# Fitting an antibody Fv to nucleoside 2-deoxyribosyltransferase

The binder covered a surface of nucleoside 2-deoxyribosyltransferase made of a glycine-containing loop and the helices around it. The heavy chain lay over exposed backbone, aromatic rings and scattered charges, while the light chain faced a run of mostly charged side chains.

Target sequence: MDKKLIYIAHPFGGDDVNVKACEDLVRKLTTNCNNSYVFISPVLNFGHMYVDVDYIDGVNVCLDLLNACDGLLLANAWQTSRGCMAEYAFARAKGITIFSLKDFNL

Starting Fv: VH: QVQLVESGGGLVKPGGSLRLSCVSSGFKNDYHPESWVRQAPGGGLEWVANINLEVPYKYYVDSVKGRFTSSRDNTKNSLFLQLNSLRAEDTGIYYCTRHNVYKFNWGQGTLVTVSS VL: DVVLTQSPLSLPVILGQPASISCRSSQSLQSSLGSTYLNWFQQRPGQSPRRLIYKLSNRDSGVPERFSGSGSGTDFTLEISRVEAEDVGIYYCMQSYQYPRTFGQGTKVEIK

Structure prediction before any mutation:
């Protein structure tokens, strides 16, 4: 059985508080929902690179990852983040399924 | 080369106001939270205010909430801190910082003295 | 707010000898995946602070290997393996776990 790969759209901004929030969310999702889903955070995966490159280049790398995923999960406060808004718009344009935290009982 | 330059400090009486400025240069992107950190006489450091362009929200320490306002002029790469209703306890060196997980930059600081 | 308590507040040291500074947090600074959001700063006389260590044990760029950070969720240590004259100054721990970010009181290191 193939699990669905879910991209987590979470605010970042180079901010440790957002990195910690991503870590806690990934742990919670993986613990509670791993039988059908695998979760990936671009913040945890690319955060080290994202802060050292041009803003749009960083967003494009994240969108390449999202394009390879089966779904987009919108985390708390995603509307306040320019990066999350770009990911949302991309998912809408490509027809990628968009989930909320409530879809995972969070 | 990354640079942060503060200005606007000075001597002011209690109840007075000052406006601090921080001009930044040499940064590659907007993924750098910006902050004001003050240092009291005797060395204590206190995180006063945060601004982040990527996630536009502001945070203030309780002792300055309602009296201090931070703002940014993106066209000039300038961060501002408006200090109102100043008290003797606000005396100190005010640093601006711009940082992320891997880099942490401080300006040289600007002195604020609140004295009768 | 997270309270960070440093000890000692004053630390006379001997050149070439090890030195150690402790920081204790009023709450855990560890995330659910095990990252610890405790940082160390150094302020040399007359200079602005600079970061030495981030996320418990990672040295910032250009920080000598003689500096190391360690600890658990609430108890942290900065070690200088062989003190040099340039290490004089005030050292602060700082947590980036939650807002407001807070500092310890500082530890003044001076050559004996």
């Amino acid at each position: 059985m193939d699990k669905k790969l879910i991209y987590i759209a979470h605010p970042f901004g180079g901010d440790d508080v957002n990195v910690k929030a991503c870590e806690d969310l990934v742990r919670k999702l993986t613990t509670n929902c791993n039988n059908s889903y695998v979760f990936i955070s671009p913040v945890l995966n690319f955060g080290h690179m994202y802060v050292d490159v041009d803003y749009i280049d960083g967003v494009n790398v994240c969108l390449d990852l999202l394009n390879a995923c089966d779904g987009l999960l919108l985390a708390n406060a995603w509307q306040t983040s320019r990066g999350c808004m770009a990911e949302y718009a991309f998912a809408r344009a490509k027809g990628i399924t968009i989930f909320s935290l409530k879809d995972f009982n969070l | 080369q990354v640079q942060l330059v503060e200005s606007g400090g000075g001597l002011v009486k209690p109840g007075g106001s000052l406006r601090l400025s921080c001009v930044s240069s040499g940064f590659k992107n907007d993924y750098h939270p910006e902050s004001w950190v003050r240092q009291a006489p005797g060395g204590g450091l206190e995180w006063v205010a945060n601004i982040n362009l990527e996630v536009p929200y502001k945070y203030y320490v309780d002792s300055v909430k309602g009296r201090f306002t931070s703002s940014r002029d993106n066209t000039k790469n300038s961060l501002f801190l408006q200090l109102n209703s100043l008290r003797a306890e606000d005396t100190g060196i005010y640093y601006c910082t711009r940082h992320n997980v891997y880099k942490f930059n401080w300006g040289q600081g600007t002195l604020v003295t609140v004295s009768s | 707010d997270v309270v960070l308590t440093q000890s000692p507040l004053s630390l006379p040291v001997i050149l070439g000898q090890p030195a150690s500074i402790s920081c204790r947090s009023s709450q855990s600074l560890q995330s659910s995946l095990g990252s610890t959001y405790l940082n160390w700063f150094q302020q040399r006389p007359g200079q602005s602070p600079r970061r030495l260590i981030y996320k418990l044990s990672n040295r910032d760029s250009g920080v000598p290997e003689r500096f190391s950070g360690s600890g658990s969720g609430t108890d942290f240590t900065l070690e200088i393996s062989r003190v040099e004259a340039e290490d004089v100054g005030i050292y602060y721990c700082m947590q980036s776990y939650q807002y407001p970010r807070t500092f310890g009181q500082g530890t003044k290191v001076e050559i004996k």

All structures were computed, and every binding outcome is a prediction about the interface, not a measurement. Numbering is sequential along each chain, with binder residues labelled heavy or light.

## Heavy CDR-H1 and CDR-H2

Step 1. Following heavy K28→D, N29→R and P33→R, the complex was predicted to be far less stable than the start. Heavy N29 had hydrogen-bonded to the backbone of target V51 and V53, and heavy P33 had rested against target G13 to D15. Arginines may have been too bulky there, but the variant could not be placed reliably.

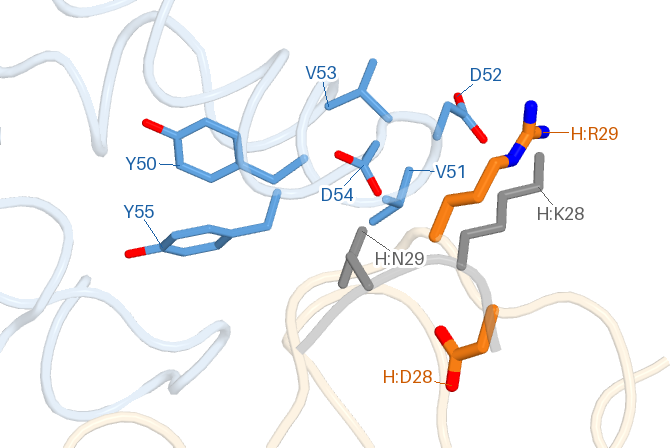
Heavy N29→R and K28→D beside target Y50 to Y55, with old side chains gray, new ones orange and target residues blue. In every panel, a dashed line is a polar contact in that particular model; the text counts only contacts that most of the models share.

Step 2. Bearing heavy E54→Y and V55→Y, the binder was predicted to bind less strongly. Heavy E54 had formed a salt bridge with target R82 and hydrogen bonds to target Y55, S81 and the backbone of R82 and G83. Tyrosine merely leaned on that arginine, while heavy Y55 still touched target P11. Losing the polar network was the likely cost.

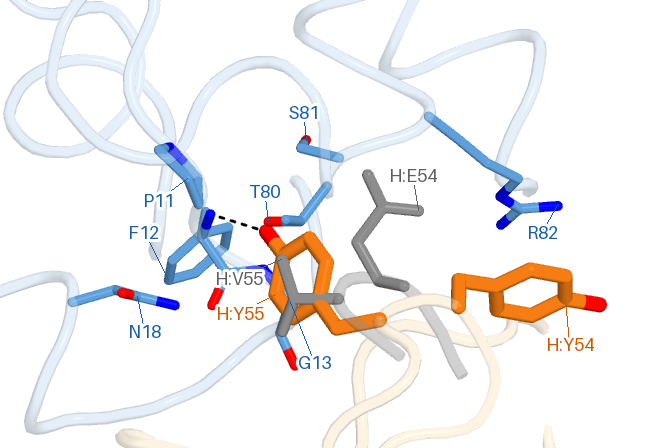
Heavy E54→Y and V55→Y near target P11, G13, S81 and R82.

Step 3. When introduced together, heavy E54→V, light L33→D and light Y97→L severely impaired predicted binding. No dependable pose emerged. Valine could not have supplied glutamate's polar bonds, although the light changes, beside target K20, E23 and R27, may also have mattered.

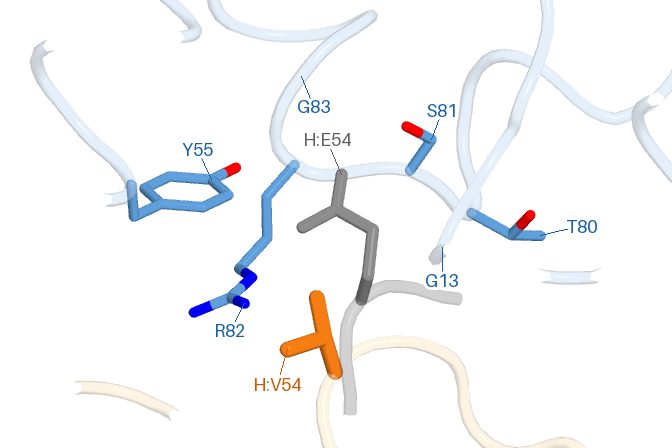
Heavy E54→V, overlaid on the earlier pose, near target Y55, S81 and R82.

## CDR-H3 and neighbouring loops

Step 4 brought heavy Y102→K and light S96→H. The pair hurt predicted binding. Lysine kept the tyrosine's contact with target H48 but lost target V51, and heavy K103 lost its salt bridge to target D52. Light H96 still bonded to target D16, so the heavy change seemed the likelier cause.

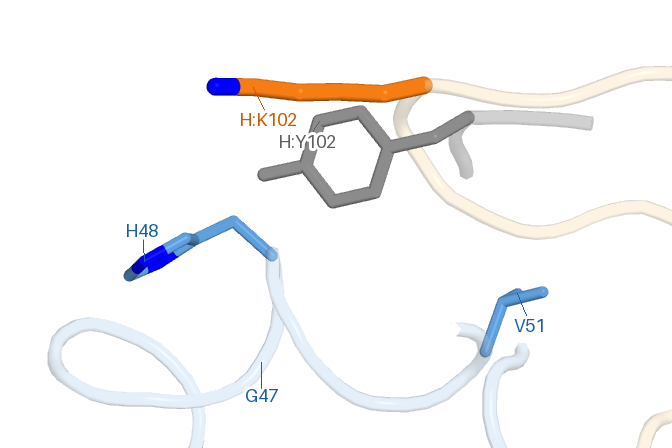
Heavy Y102→K beside target G47, H48 and V51.

Step 5. Following heavy N52→Y and Y102→N, the binder was expected to bind about as strongly as before. Heavy N102 added hydrogen bonds to target H48 and D52. However, heavy Y52 gave up a bond to the backbone of target G13, and the heavy K103 salt bridge disappeared. Gains and losses may have cancelled.

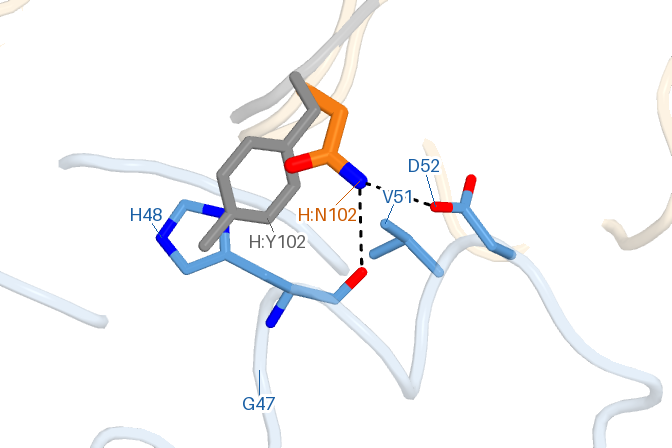
Heavy Y102→N beside target H48, V51 and D52.

## Light CDR-L1 and the heavy-chain rim

Step 6. The variant with heavy Y57→L, light L33→A and light Y37→I engaged the target far less strongly in the prediction than the running best did. Light Y37 had touched target D16 and bonded to target E23 and the K20 backbone. Isoleucine, lacking a hydroxyl, only touched that lysine. Light A33 gained backbone bonds, which pointed suspicion at the missing tyrosine, though heavy D30 also lost its salt bridge to target R82.

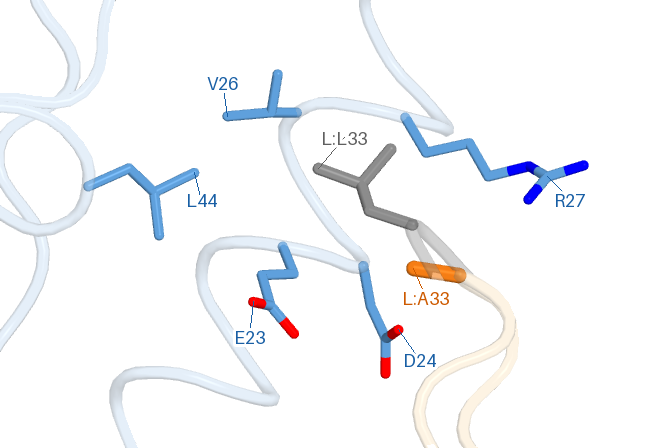
Light L33→A beside target E23, D24 and R27.

Step 7. Following heavy K28→E, heavy Y57→F and light S35→T, the modelled complex was about equally stable. Both heavy positions had little or no contact with the target, and threonine preserved serine's hydrogen bond to target E23. The starting design remained the running best.

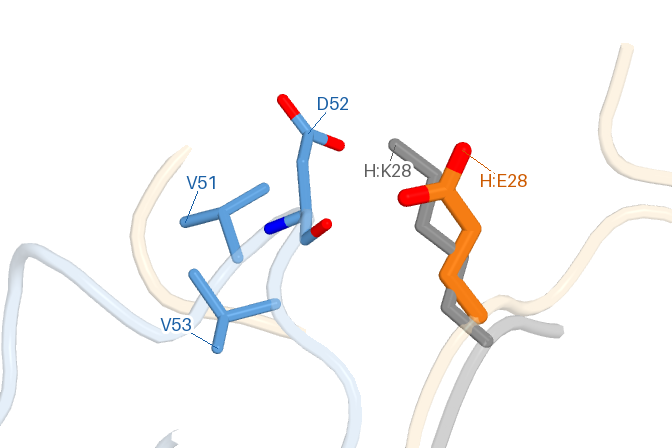
Heavy K28→E near target V51, D52 and V53.

## Polar contacts on both chains

Step 8. Bearing heavy E54→D and light R101→K, the binder was predicted to bind more strongly, and both changes were carried forward. The shorter aspartate kept the salt bridge to target R82 and traded its other hydrogen bonds for one to the backbone of target G13. Light K101 kept the bridge to target D15. The same charges may have fitted better on smaller side chains, but neither change could be credited alone.

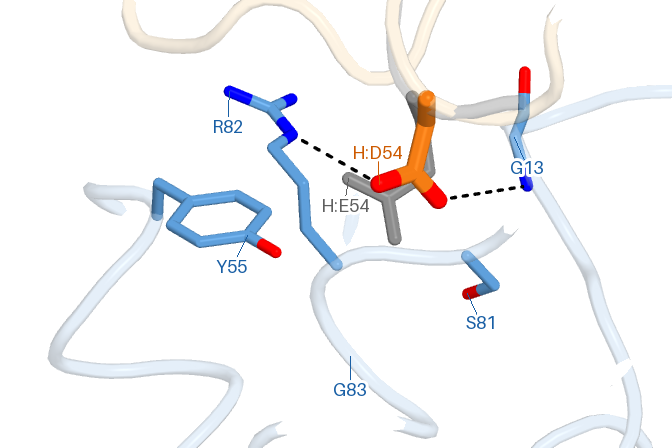
Heavy E54→D among target G13, Y55, S81 and R82.

Step 9. When introduced into this new running best, heavy D30→S and light S32→A had little effect on predicted binding and were not kept. They removed a salt bridge to target R82 and a side-chain bond to target D24, respectively. Light A32 still held target D24 and R27 through its backbone, which perhaps mattered more than the hydroxyl.

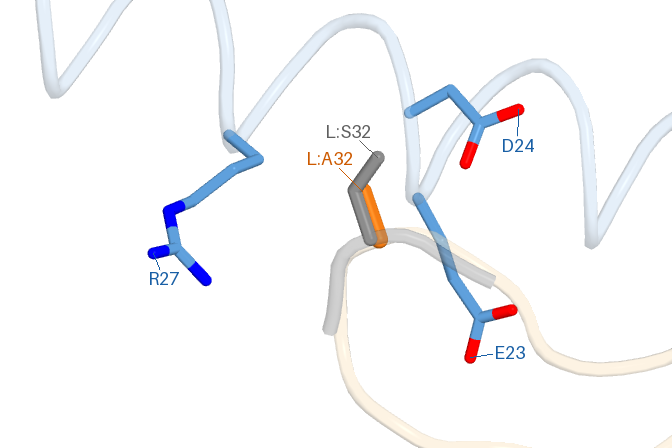
Light S32→A beside target E23, D24 and R27.

Step 10 combined heavy D54→E, light S31→A and light Y99→S. Predicted binding suffered. Glutamate regained its broad network around target R82, but light A31 lost a hydrogen bond to target E23, and light S99 lost target D15 and scarcely reached V17. The light-chain losses may have dominated, or the longer acid may have been a poorer fit despite its extra bonds.

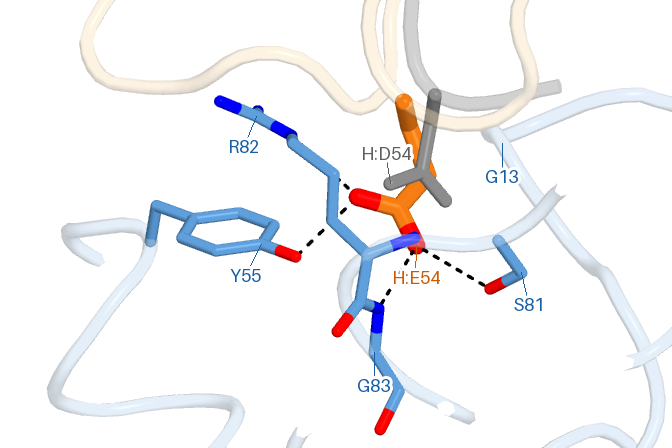
Heavy D54→E among target G13, Y55, R82 and G83.

Step 11. Following heavy P33→N, heavy D54→Q and light S31→L, the binder was predicted to bind far more weakly. It adopted a different pose, with light L31 against target D57 and V61 instead of K20 and E23. Removing both the charge facing target R82 and a hydroxyl facing target E23 plausibly undermined the original arrangement.

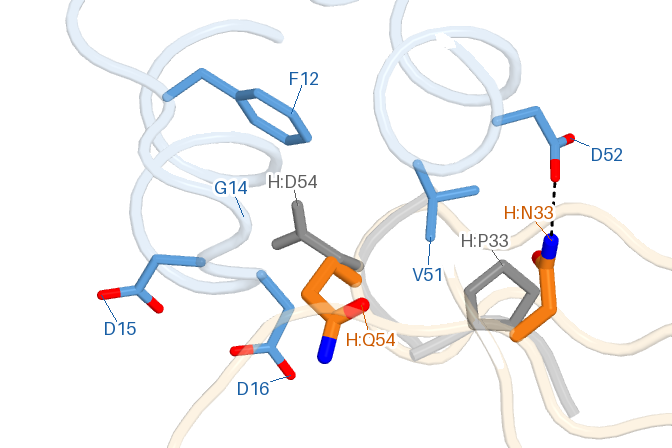
Heavy D54→Q and P33→N near target G14, D16, V51 and D52, with the old binder overlaid on the new pose.

## Aromatic side chains and their neighbours

Step 12. The heavy Y31→R and Y102→F variant engaged the target about as strongly as the running best did, by computation. Arginine lay against target G13, Y50 and Y55 as tyrosine had, and also reached F12, its long chain apparently standing in for the ring. Phenylalanine retained target H48 and V51, suggesting that the hydroxyl was dispensable there.

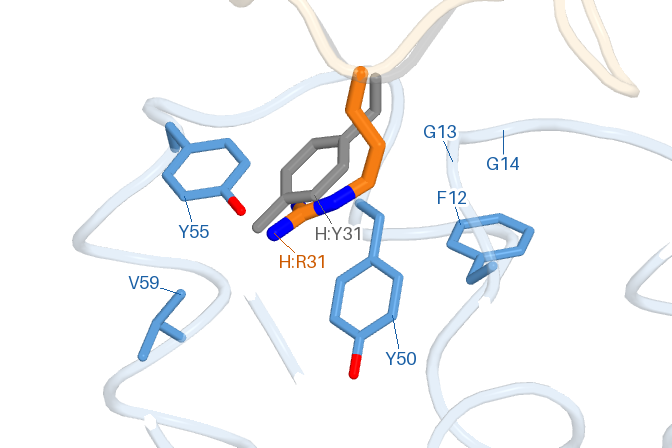
Heavy Y31→R among target F12, G13, Y50 and Y55.

Step 13. Following heavy K103→N and light Y97→M, predicted stability was about the same. Heavy K103 had no persistent contact in the running best, and methionine took over the tyrosine's place against target K20. A nonpolar surface seemed sufficient there.

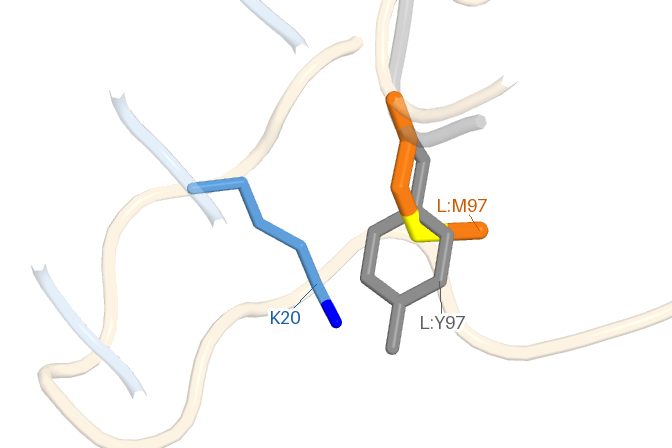
Light Y97→M beside target K20.

Step 14. Bearing light L33→G and Y37→A, the binder was expected to bind far less strongly. Its placement was uncertain, but the original side chains had covered target D16, K20, E23 and R27. As in step 6, these two positions changed together, so their contributions could not be separated.

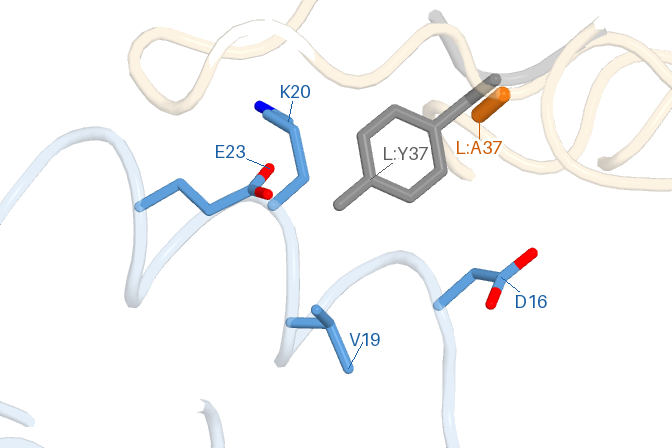
Light Y37→A, overlaid on the earlier pose, near target D16, K20 and E23.

Step 15. When introduced together, light S32→R, S96→N and Y99→S greatly impaired predicted binding. The replaced hydroxyls had bonded to target D24, D16 and D15, respectively. Disturbing them all may have loosened the light chain, though there was no trustworthy pose to confirm it.

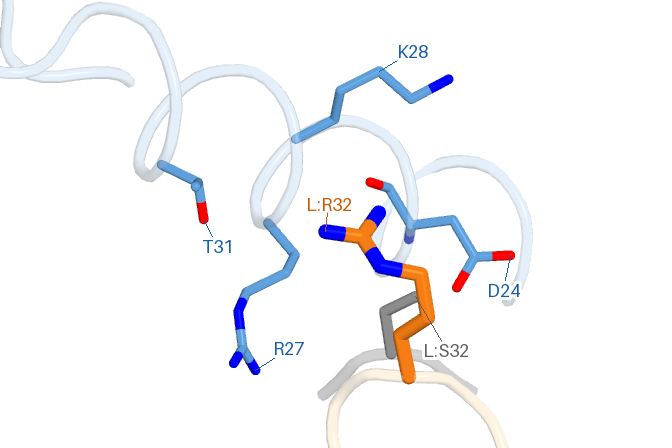
Light S32→R, overlaid on the earlier pose, near target D24 and R27.

## The heavy loops near target T80 and V51

Step 16 took up heavy H32→Q, heavy V55→Y and light S35→H. They hurt predicted binding. Heavy Y55 reached beyond target P11 to N18, T80 and S81, and light H35 kept the bond to target E23. Meanwhile, light Y37 lost its bond to the target K20 backbone. The contacts did not clearly explain the decline.

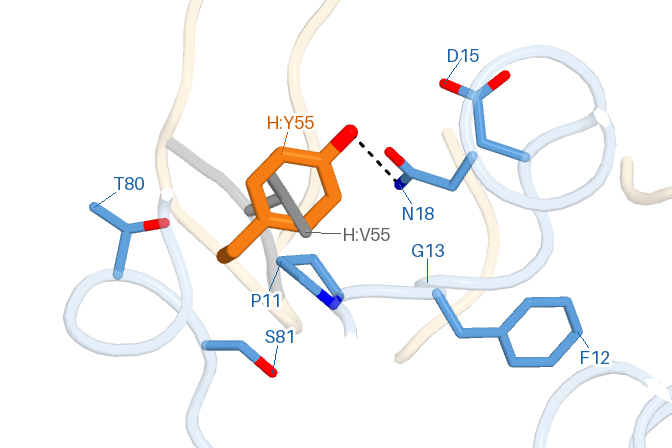
Heavy V55→Y among target P11, N18, T80 and S81.

Step 17. Following heavy D30→S, P33→V and P56→D, the binder was predicted to bind more strongly and became the running best. Heavy S30 left target R82 to bond with the backbone of target V51. Heavy V33 stayed against target D15, and heavy D56 made a backbone-to-backbone bond with target T80. Heavy D54 gained bonds to target S81 and G83. Replacing the rigid prolines may have let the loops settle, since heavy D30→S had brought no gain in the step 9 combination, but no change was isolated.

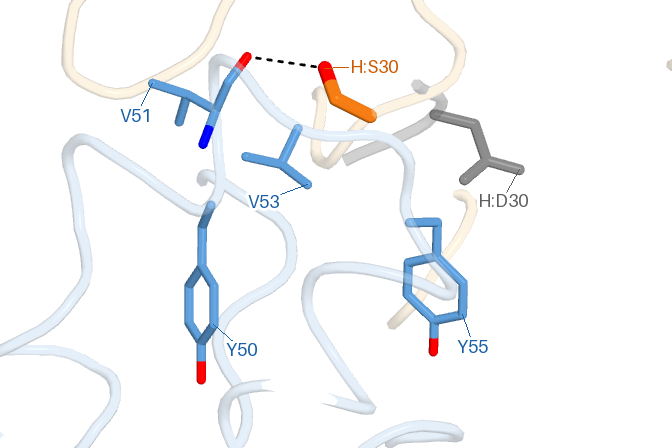
Heavy D30→S near target Y50, V51, V53 and Y55, with the old binder overlaid on the new pose.

## The whole interface

The best design came from step 17 and carried heavy D30→S, P33→V, E54→D and P56→D with light R101→K. It was predicted to bind far more strongly than the start.

Final Fv: VH: QVQLVESGGGLVKPGGSLRLSCVSSGFKNSYHVESWVRQAPGGGLEWVANINLDVDYKYYVDSVKGRFTSSRDNTKNSLFLQLNSLRAEDTGIYYCTRHNVYKFNWGQGTLVTVSS VL: DVVLTQSPLSLPVILGQPASISCRSSQSLQSSLGSTYLNWFQQRPGQSPRRLIYKLSNRDSGVPERFSGSGSGTDFTLEISRVEAEDVGIYYCMQSYQYPKTFGQGTKVEIK

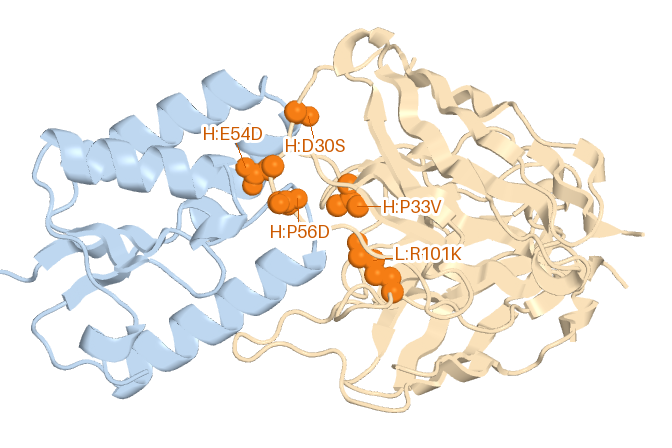
The final complex, with the target pale blue, the binder pale orange and side chains that differ from the start as orange spheres.

On the heavy chain, the predictions favored an acid at position 54, aspartate in the best design, between target G13 and the S81 to G83 stretch. They also favored heavy S30, V33 and D56 as a set, with hydrogen bonds to the target backbone. Heavy 31 accepted tyrosine or arginine, and heavy 102 tolerated side chains that reached both target H48 and V51.

On the light chain, they favored a positive charge at 101 facing target D15, hydrogen-bond donors at 31, 35, 96 and 99 facing the target's acids, and L33 with Y37 along the charged helix.

The combinations they disfavored removed the charge at heavy 54, put tyrosine at heavy 55, placed arginines at heavy 29 and 33, shrank light 33 and 37 together, or cut light Y99 down to serine. Because every step combined changes, each single-position preference remains an inference.